Binder design against a tail terminator

The surface the binder covers on this target, the tail terminator of Desulfocurvibacter africanus, is made up of a strand, the face of the sheet beside it, and parts of a neighbouring helix and loops. The binder is a 94-residue miniprotein. All structures and binding outcomes here come from computation, and none has been measured.

Target sequence: MDSYDLCTAWEAAVAANTELNDWITATFGRPLARFVGLNPRSKPGKLDCPYIAFDPQKSLTGEVKLHELQVAVLLGVADDQVESATNRTEYRGLKRLRSELLPRVQAAIDGAVDVETLGPIEAHSSSPEEGYFELTMLVTAKLPKTLG

Starting binder: SELDKKRYVELDVYYDGKDINVDIFDEDGKFLKFIELIKLNAPKLTAEEVAKSVIKFFEVIFDIEFDDDIEIDEDDGITIKLSGYVDLENLLSR

Predicted structure:
């Protein structure tokens, strides 16, 4: 299993998760777009939202025969709604991305493949343009002890 | 290449015990970008662990080339200064 195989397996797990996909449809009125691999010159954008992309990174195979895999997971949400109250502004798209979509994605991929996740997952969020919110997770995973 | 597309940047890293906050500045001190790294399902991190996490994430995701200059201050939370070189187009596109 390489990082591309892991991406494919995680994409399949997301596709099969009815709780996640029902929430997506109810929240956004359209299905979650899924990508395996990214073209650096043509990344998903606001019009592709809601989306998830699994981008295989280079293997971290070192001098030891253990295989460490890295996958970047990108999430995108488009939502123009801004909630304003006295001295308080909340961007609904960011809340939906960080507080609702991210945990559901984590639940969908958790235990879906027989890999050990190494250390904490690093995640970054940004807003590339108005009403569009993106989050990138870097996941490092180790293959189990069963080695050839 | 004949043209060096990577520009000097400084990262001001702050860790509040849960999230890692990174402010990025150019060589003139102009603010470029804020990045929050969320350490999911993790215990509290040491200053060394924070630095390693930031270095790993930025090297992999943004292709930053960090130099060896690391400044750490732990008096009131963990504050770390890192520096390196990155293609600004790659940094700012994400």
């Amino acid at each position: 299993m390489d990082s591309y195989d892991l991406c494919t397996a995680w994409e399949a797990a997301v596709a099969a998760n009815t709780e996640l996909n029902d929430w997506i449809t109810a929240t956004f009125g359209r299905p979650l777009a899924r990508f395996v691999g990214l073209n650096p010159r043509s990344k998903p954008g606001k019009l592709d939202c809601p989306y998830i992309a699994f981008d295989p990174q280079k293997s971290l195979t070192g001098e030891v025969k253990l295989h460490e895999l890295q996958v970047a997971v990108l999430l995108g949400v488009a939502d123009d709604q801004v909630e304003s109250a006295t001295n308080r502004t909340e961007y609904r798209g960011l809340k939906r991305l960080r507080s609702e979509l991210l945990p559901r994605v984590q639940a969908a991929i958790d235990g879906a493949v027989d890999v050990e996740t190494l250390g904490p997952i690093e995640a970054h969020s940004s807003s590339p343009e108005e009403g569009y919110f993106e989050l990138t997770m870097l996941v490092t995973a180790k293959l189990p002890k069963t080695l050839g | 290449s004949e043209l060096d597309k990577k520009r000097y940047v400084e990262l001001d890293v702050y860790y509040d015990g849960k999230d890692i906050n990174v402010d990025i500045f150019d060589e003139d001190g102009k603010f470029l970008k804020f990045i929050e790294l969320i350490k999911l399902n993790a215990p509290k991190l040491t200053a060394e662990e924070v630095a390693k996490s930031v270095i790993k994430f930025f090297e992999v995701i943004f292709d930053i080339e960090f130099d060896d200059d690391i400044e750490i201050d732990e008096d009131d939370g963990i504050t770390i200064k890192l520096s390196g070189y990155v293609d600004l187009e790659n940094l700012l596109s994400r």

At the outset, the binder's third strand lies along the target's, with backbone hydrogen bonds from binder I38 to target A123 and from binder L40 to target I121. The binder's first helix rests on the sheet around target L138. Every replacement is in the binder, and each mutant is compared with the parent sequence, meaning the best design so far.

Mutant 1. Binder K56, in the first helix, lies against target L138. Does K56R favour predicted binding or disfavour it?

Result: Neither, it seems. Arginine keeps the L138 contact and adds a hydrogen bond to target T140. Both residues are long and positive, and probably do much the same job. K56 stays.

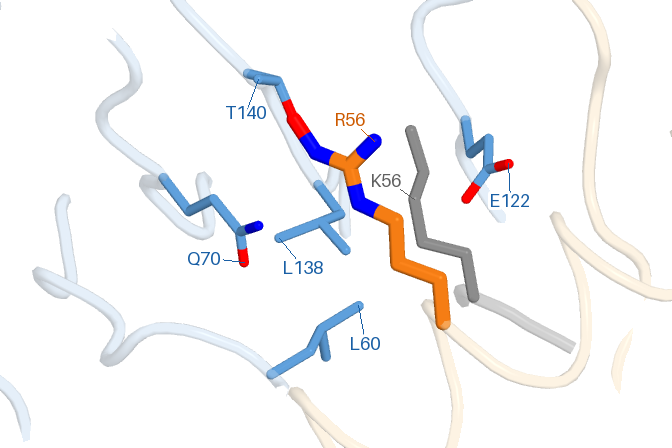
K56R near target E122, L138 and T140, with the old side chain gray, the new one orange and target residues blue. Dashes in these pictures mark polar contacts in a single prediction; some don't hold up in repeat predictions, and the text doesn't count them.

Mutant 2. Binder F57, in the same helix, rests on target H124 and L138. In the model, does F57Y help or hurt?

Result: It helps greatly, and this mutant becomes the parent sequence. Tyrosine keeps those contacts, reaches target E122 and A123, and hydrogen-bonds to the H124 side chain and the backbone of target H124 and T136. Binder F62 also meets H124. The likely explanation is that the ring still fits while its added hydroxyl finds polar partners.

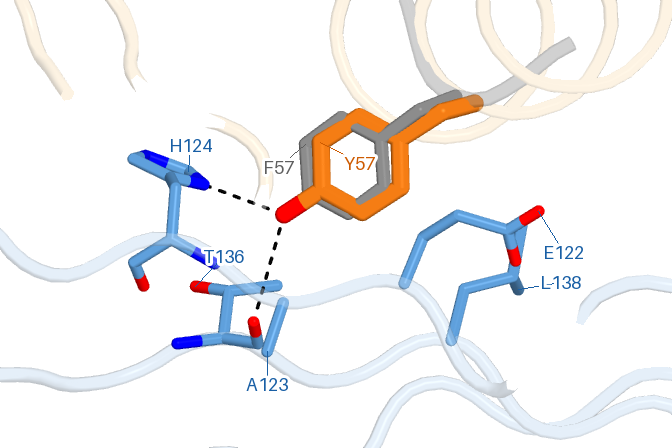
F57Y among target E122, A123, H124, T136 and L138.

Mutant 3. Binder I35, in the third strand, touches target H124. Binder L40, in the following loop, touches target L102 and I121 and shares a backbone hydrogen bond with I121. Is I35F with L40M expected to give the target a stronger partner than the parent sequence?

Result: No, a weaker one. F35 still meets H124, and M40 extends to target Q106 and M137, but the backbone bond is gone. Looser strand pairing may outweigh the extra reach, though neither replacement can be blamed alone. Both are dropped.

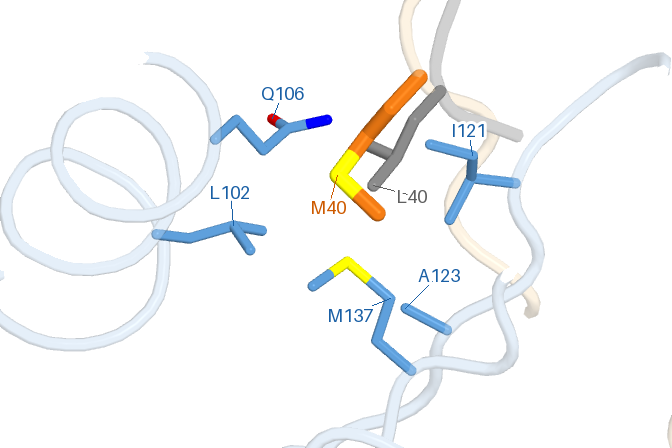
L40M beside target L102, Q106, I121 and M137.

Mutant 4. Again take binder I35, against target H124, and L40, against target L102 and I121. Does predicted binding get worse or better with I35P and L40Y?

Result: Much worse, most likely, and the model cannot place the binder reliably. Proline lacks the backbone NH used in strand pairing, and tyrosine may be too large for the leucine's space. Either could be responsible, and neither is kept.

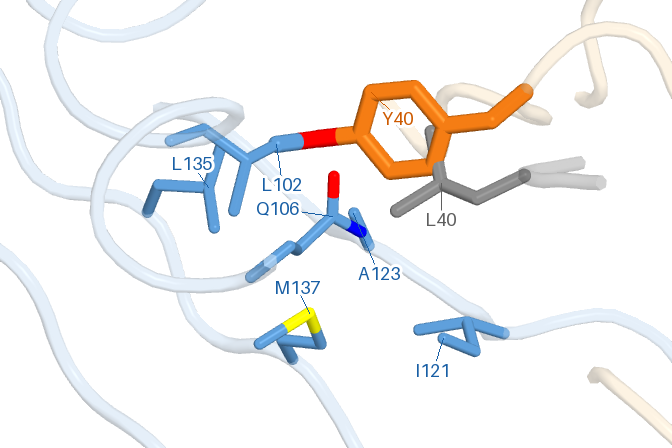
L40Y near target L102, Q106, I121 and M137.

Mutant 5. Binder K39, in the third strand, lies over target P120 and E122 and forms a salt bridge with E122. Does K39R favour modelled binding or disfavour it?

Result: Neither, apparently. Arginine retains the salt bridge but loses the close packing on P120 and E122. Trading one long positive side chain for another seems to offer nothing here, and the parent sequence stands.

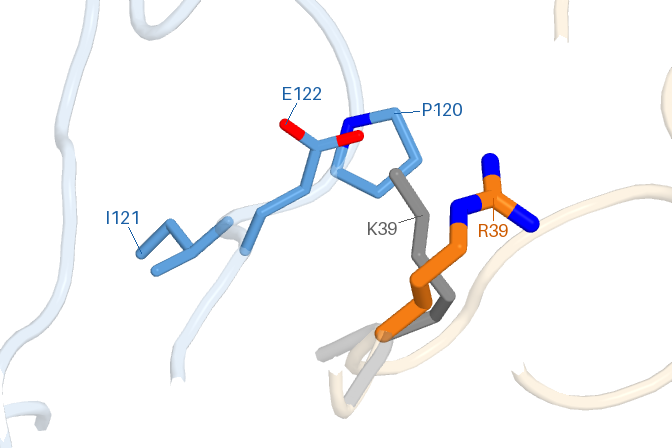
K39R beside target P120, I121 and E122.

Mutant 6. Binder I61, in the first helix, sits against target T136 and L138. Is I61Y predicted to help or hurt?

Result: It hurts badly and is discarded. No dependable bound arrangement emerges, so there are no new contacts to read. A rigid ring may simply not fit where the helix comes this close to the sheet.

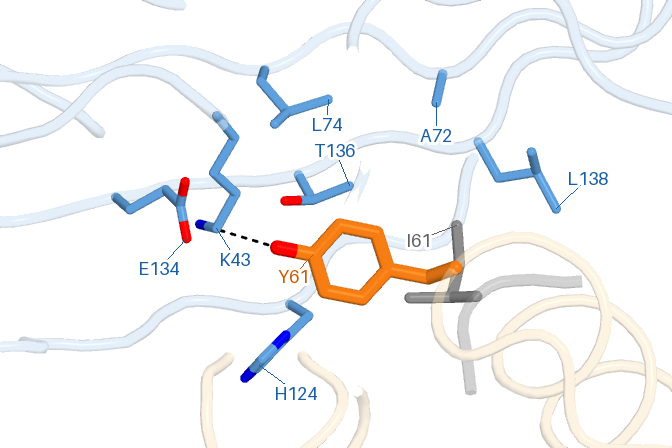
I61Y near target A72, H124, T136 and L138.

Mutant 7. Binder S53, also in that helix, hydrogen-bonds to target E122. Does the model make S53Q a stronger partner for the target?

Result: No, a weaker one, so S53 stays. Glutamine touches target P120 and E122 but loses the hydrogen bond. Binder K39 loses its contacts with both, including the salt bridge, while binder K56 gains a hydrogen bond to target T140. The longer side chain probably crowds a spot where serine fits neatly.

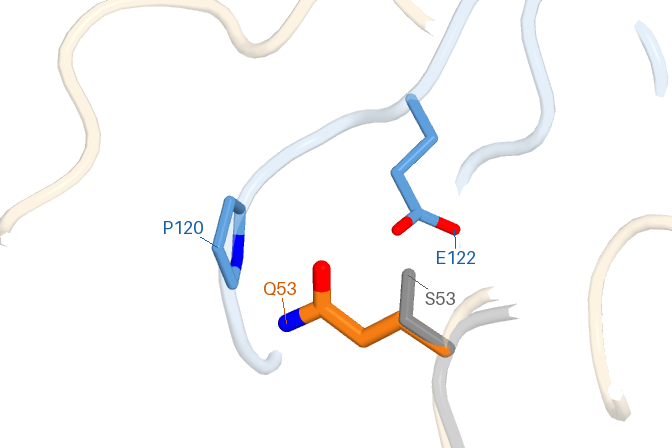
S53Q beside target P120 and E122.

Mutant 8. In the parent sequence, binder E36 in the third strand only grazes target R98, A123 and H124, while binder I61 rests on target T136 and L138. Is binding expected to get worse or better with E36L and I61H?

Result: Far worse, with no trustworthy placement of the binder, and both are dropped. Leucine removes a negative charge near R98, and histidine puts a polar ring at a packed position. Their effects cannot be separated.

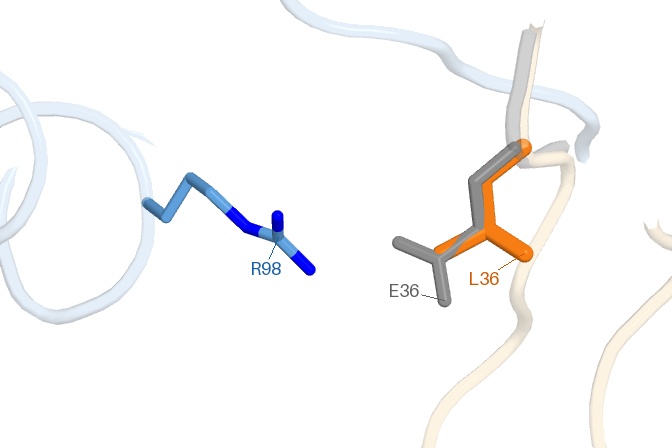
E36L near target R98, with the mutant superimposed on the earlier design's pose.

Mutant 9. Binder Y57 contacts target E122, A123, H124 and L138, and hydrogen-bonds to H124 and the backbone of target T136. Does Y57W favour computed binding or disfavour it?

Result: It strongly disfavours it, and the model settles on no convincing complex. Tryptophan is broader and has no hydroxyl, so it probably can neither fit this space nor reproduce the bonds. Y57 stays.

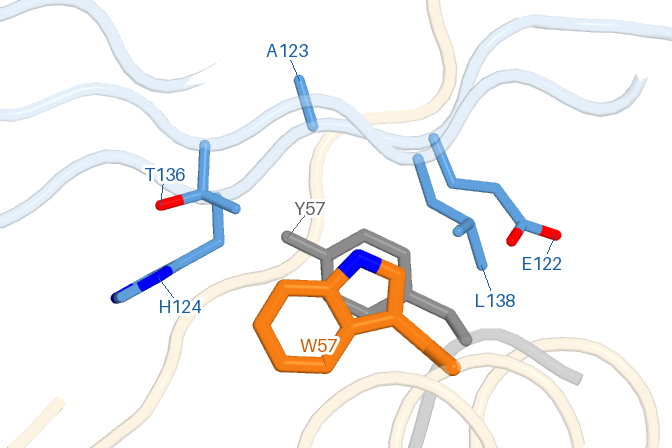
Y57W among target E122, A123, H124, T136 and L138.

Mutant 10. Binder V60, in the first helix, touches target Q57 and L138. Does V60Y help or hurt in the prediction?

Result: It hurts a great deal and is not kept. Tyrosine hydrogen-bonds to target D55 and touches target Q57, A72 and T136, but leaves L138. Binder S53 gains packing against target E122, while binder K39 loses it and binder F62 parts from target H124. The large ring may win its new contacts by disturbing the fit of the helix.

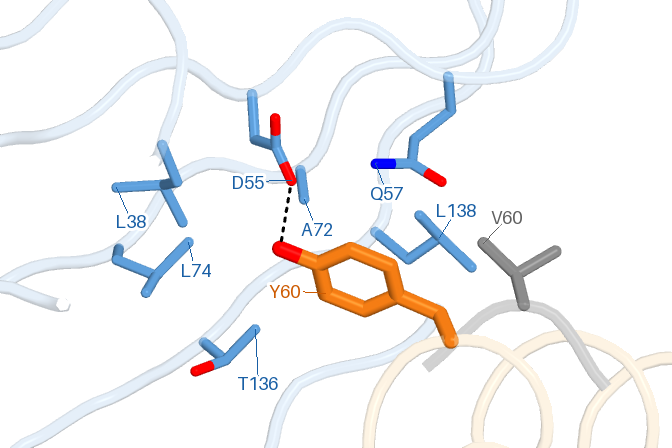
V60Y near target D55, Q57, A72, T136 and L138.

Mutant 11. Binder Y57 lies between target E122, H124 and L138, with hydrogen bonds to target H124 and T136. Would Y57R give the target a stronger predicted partner?

Result: No, a far weaker one, with no credible bound position. Arginine can donate hydrogen bonds, and E122 is close, but a flexible charged chain is probably a poor substitute for a ring here. The parent sequence is unchanged.

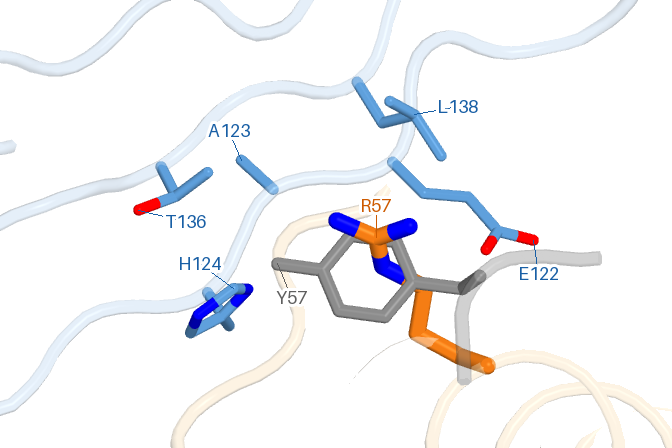
Y57R among target E122, A123, H124, T136 and L138.

Mutant 12. Binder E36 makes only glancing contact with target R98, A123 and H124. Does modelled binding get worse or better with E36F?

Result: Worse, most likely, so E36 remains. Phenylalanine is just as loosely engaged, although binder L37 now touches A123. The contacts explain little; losing a negative charge near R98 may be the cost.

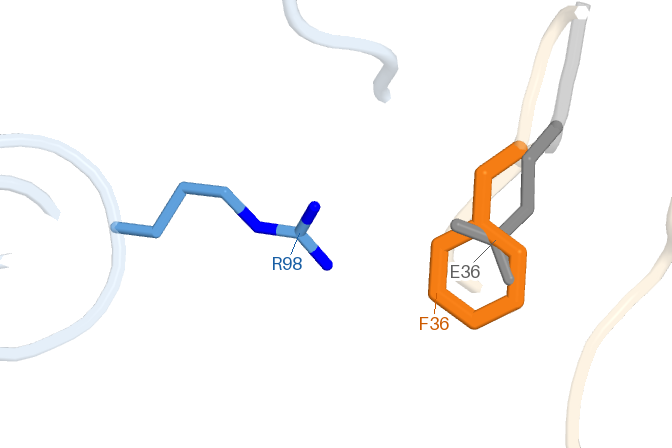
E36F near target R98.

Mutant 13. Binder R94, the last residue, hydrogen-bonds to target S126 through a backbone link and lies close to the like charge of target K43. Is R94K predicted to favour binding or disfavour it?

Result: Neither, it seems, and R94 is retained. With lysine the S126 link persists, another forms to target H124, and the close approach to K43 disappears. Bonds involving the backbone may depend little on which positive side chain is present.

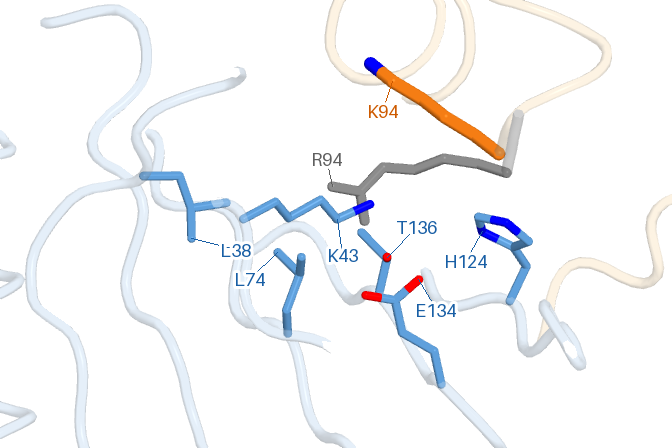
R94K near target K43, H124 and E134.

Mutant 14. Binder I61 nestles against target T136 and L138. Is I61M expected to help or hurt?

Result: It hurts, and I61 stays. Methionine touches target A72 instead. Binder Y57 loses its contact with target A123 and its bond to the T136 backbone, and binder F62 leaves target H124, though binder K56 gains a bond to target T140. Compact, branched isoleucine may brace the tyrosine's site in a way that neither a longer chain nor a ring can.

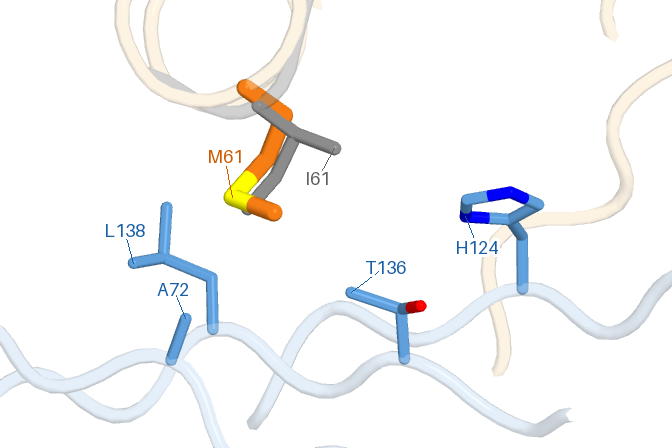
I61M near target A72, H124, T136 and L138.

Mutant 15. In the parent sequence, binder K56 touches target L138 and forms a salt bridge with target E122. Does K56L make a stronger partner in the model?

Result: No, a weaker one, and it is dropped. Leucine keeps the L138 contact but loses the salt bridge, and the binder shifts. Binder I38 now pairs with the backbone of E122 instead of target A123, and binder E36 pairs with target H124. Binder L37 gains contact with A123, while binder I35 and K39 lose packing against H124 and E122, respectively. Since arginine is tolerated here, positive charge probably helps hold the alignment.

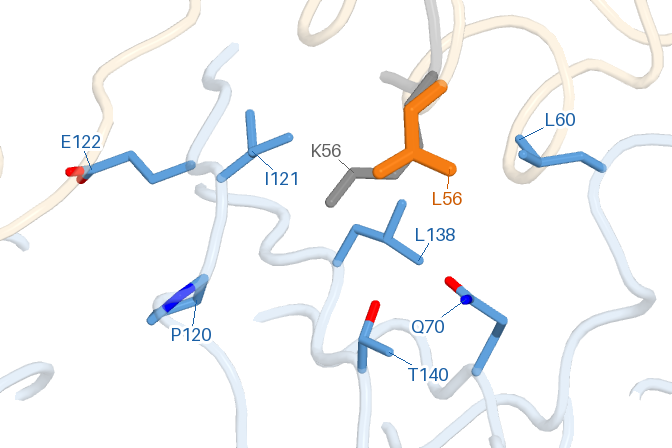
K56L near target E122, L138 and T140.

Mutant 16. Binder E2, in the opening loop, has no lasting contact with the target. Binder K39 lies over target P120 and E122, with a salt bridge to E122. Does predicted binding get worse or better with E2D and K39I?

Result: Much better, most likely, and this becomes the parent sequence. D2 also makes no steady contact. I39 covers P120 and E122 without a salt bridge. Binder L40 gains target M137, while binder N41 meets P120 and hydrogen-bonds to the backbone of target G119. Isoleucine suits strands and may let this segment settle closer. Its location makes K39I the likelier cause, but neither replacement is tested alone.

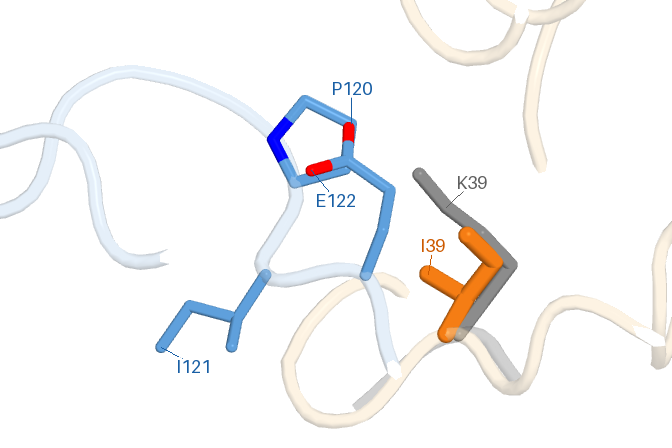
K39I beside target P120, I121 and E122.

Mutant 17. In the new parent sequence, binder Y57 touches target E122, A123, H124 and L138, and hydrogen-bonds to H124 and the backbone of target T136. Does Y57F favour modelled binding or disfavour it?

Result: It disfavours it, so tyrosine stays. Phenylalanine still touches E122, H124 and L138, but the hydrogen bonds and the A123 contact vanish, and binder F62 leaves H124. Only the hydroxyl has been removed, which supports the idea that it anchors this site.

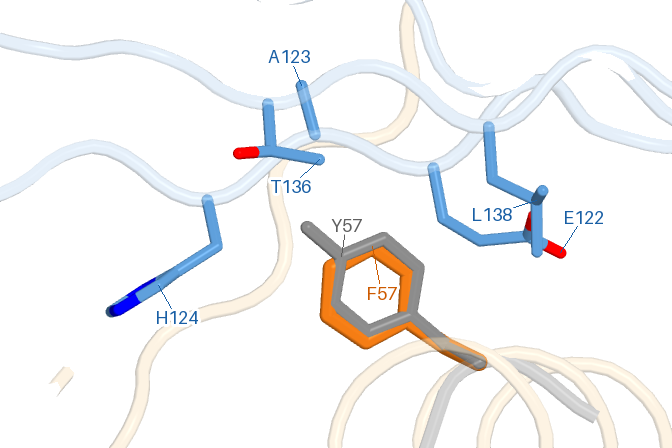
Y57F among target E122, A123, H124, T136 and L138.

Mutant 18. Binder V60 still rests on target Q57 and L138. With D2 and I39 present, is V60Y predicted to help or hurt?

Result: It hurts and is not kept. Tyrosine touches target Q57, A72, T136 and L138, and hydrogen bonds appear from binder N41 to the backbone of target L118 and from binder K56 to target T140. However, binder I39 and N41 leave target P120, and N41 loses its bond to the backbone of target I121. Again, the bulk seems to unsettle contacts elsewhere.

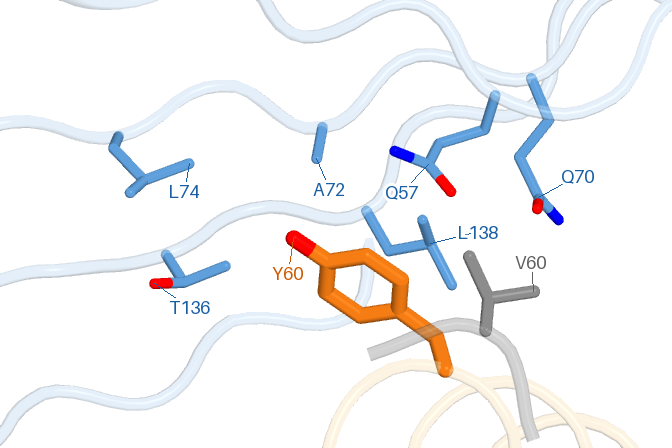
V60Y near target Q57, A72, T136 and L138.

The best design overall is mutant 16, carrying E2D, K39I and F57Y. It is predicted to bind far better than the starting binder, and its interface is modelled with confidence.

Final binder: SDLDKKRYVELDVYYDGKDINVDIFDEDGKFLKFIELIILNAPKLTAEEVAKSVIKYFEVIFDIEFDDDIEIDEDDGITIKLSGYVDLENLLSR

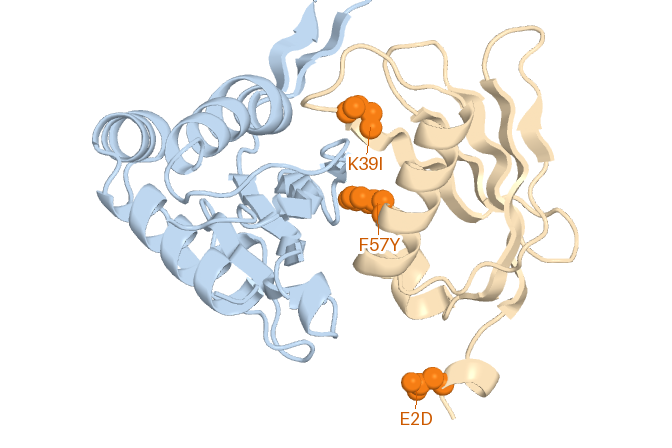
The final complex, with the target pale blue, the binder pale orange and side chains that differ from the start as orange spheres.

The predictions favour a binder that pairs its backbone with target I121 and A123 and covers the adjoining surface with hydrophobic side chains: I35 against target H124, I38 against target R98 and A123, and L40 against target L102, I121 and M137. Isoleucine at binder position 39, seen only alongside E2D, appears to suit target P120, with binder N41 bonding to the nearby backbone. Binder E36 is worth keeping, as it forms a salt bridge with target R98 in the final model.

On the binder's helix, the clearest preference is tyrosine at 57, whose ring fits between target H124 and L138 and whose hydroxyl finds hydrogen-bond partners. Target E122 is best met by a small serine at binder position 53 and a positive side chain at 56, while compact V60 and I61 suit the sheet face. The predictions argue against tryptophan or arginine at 57, larger residues at 53, 60 or 61, leucine at 56, phenylalanine at 36, and changes that disturb the strand pairing, even when they add contacts elsewhere.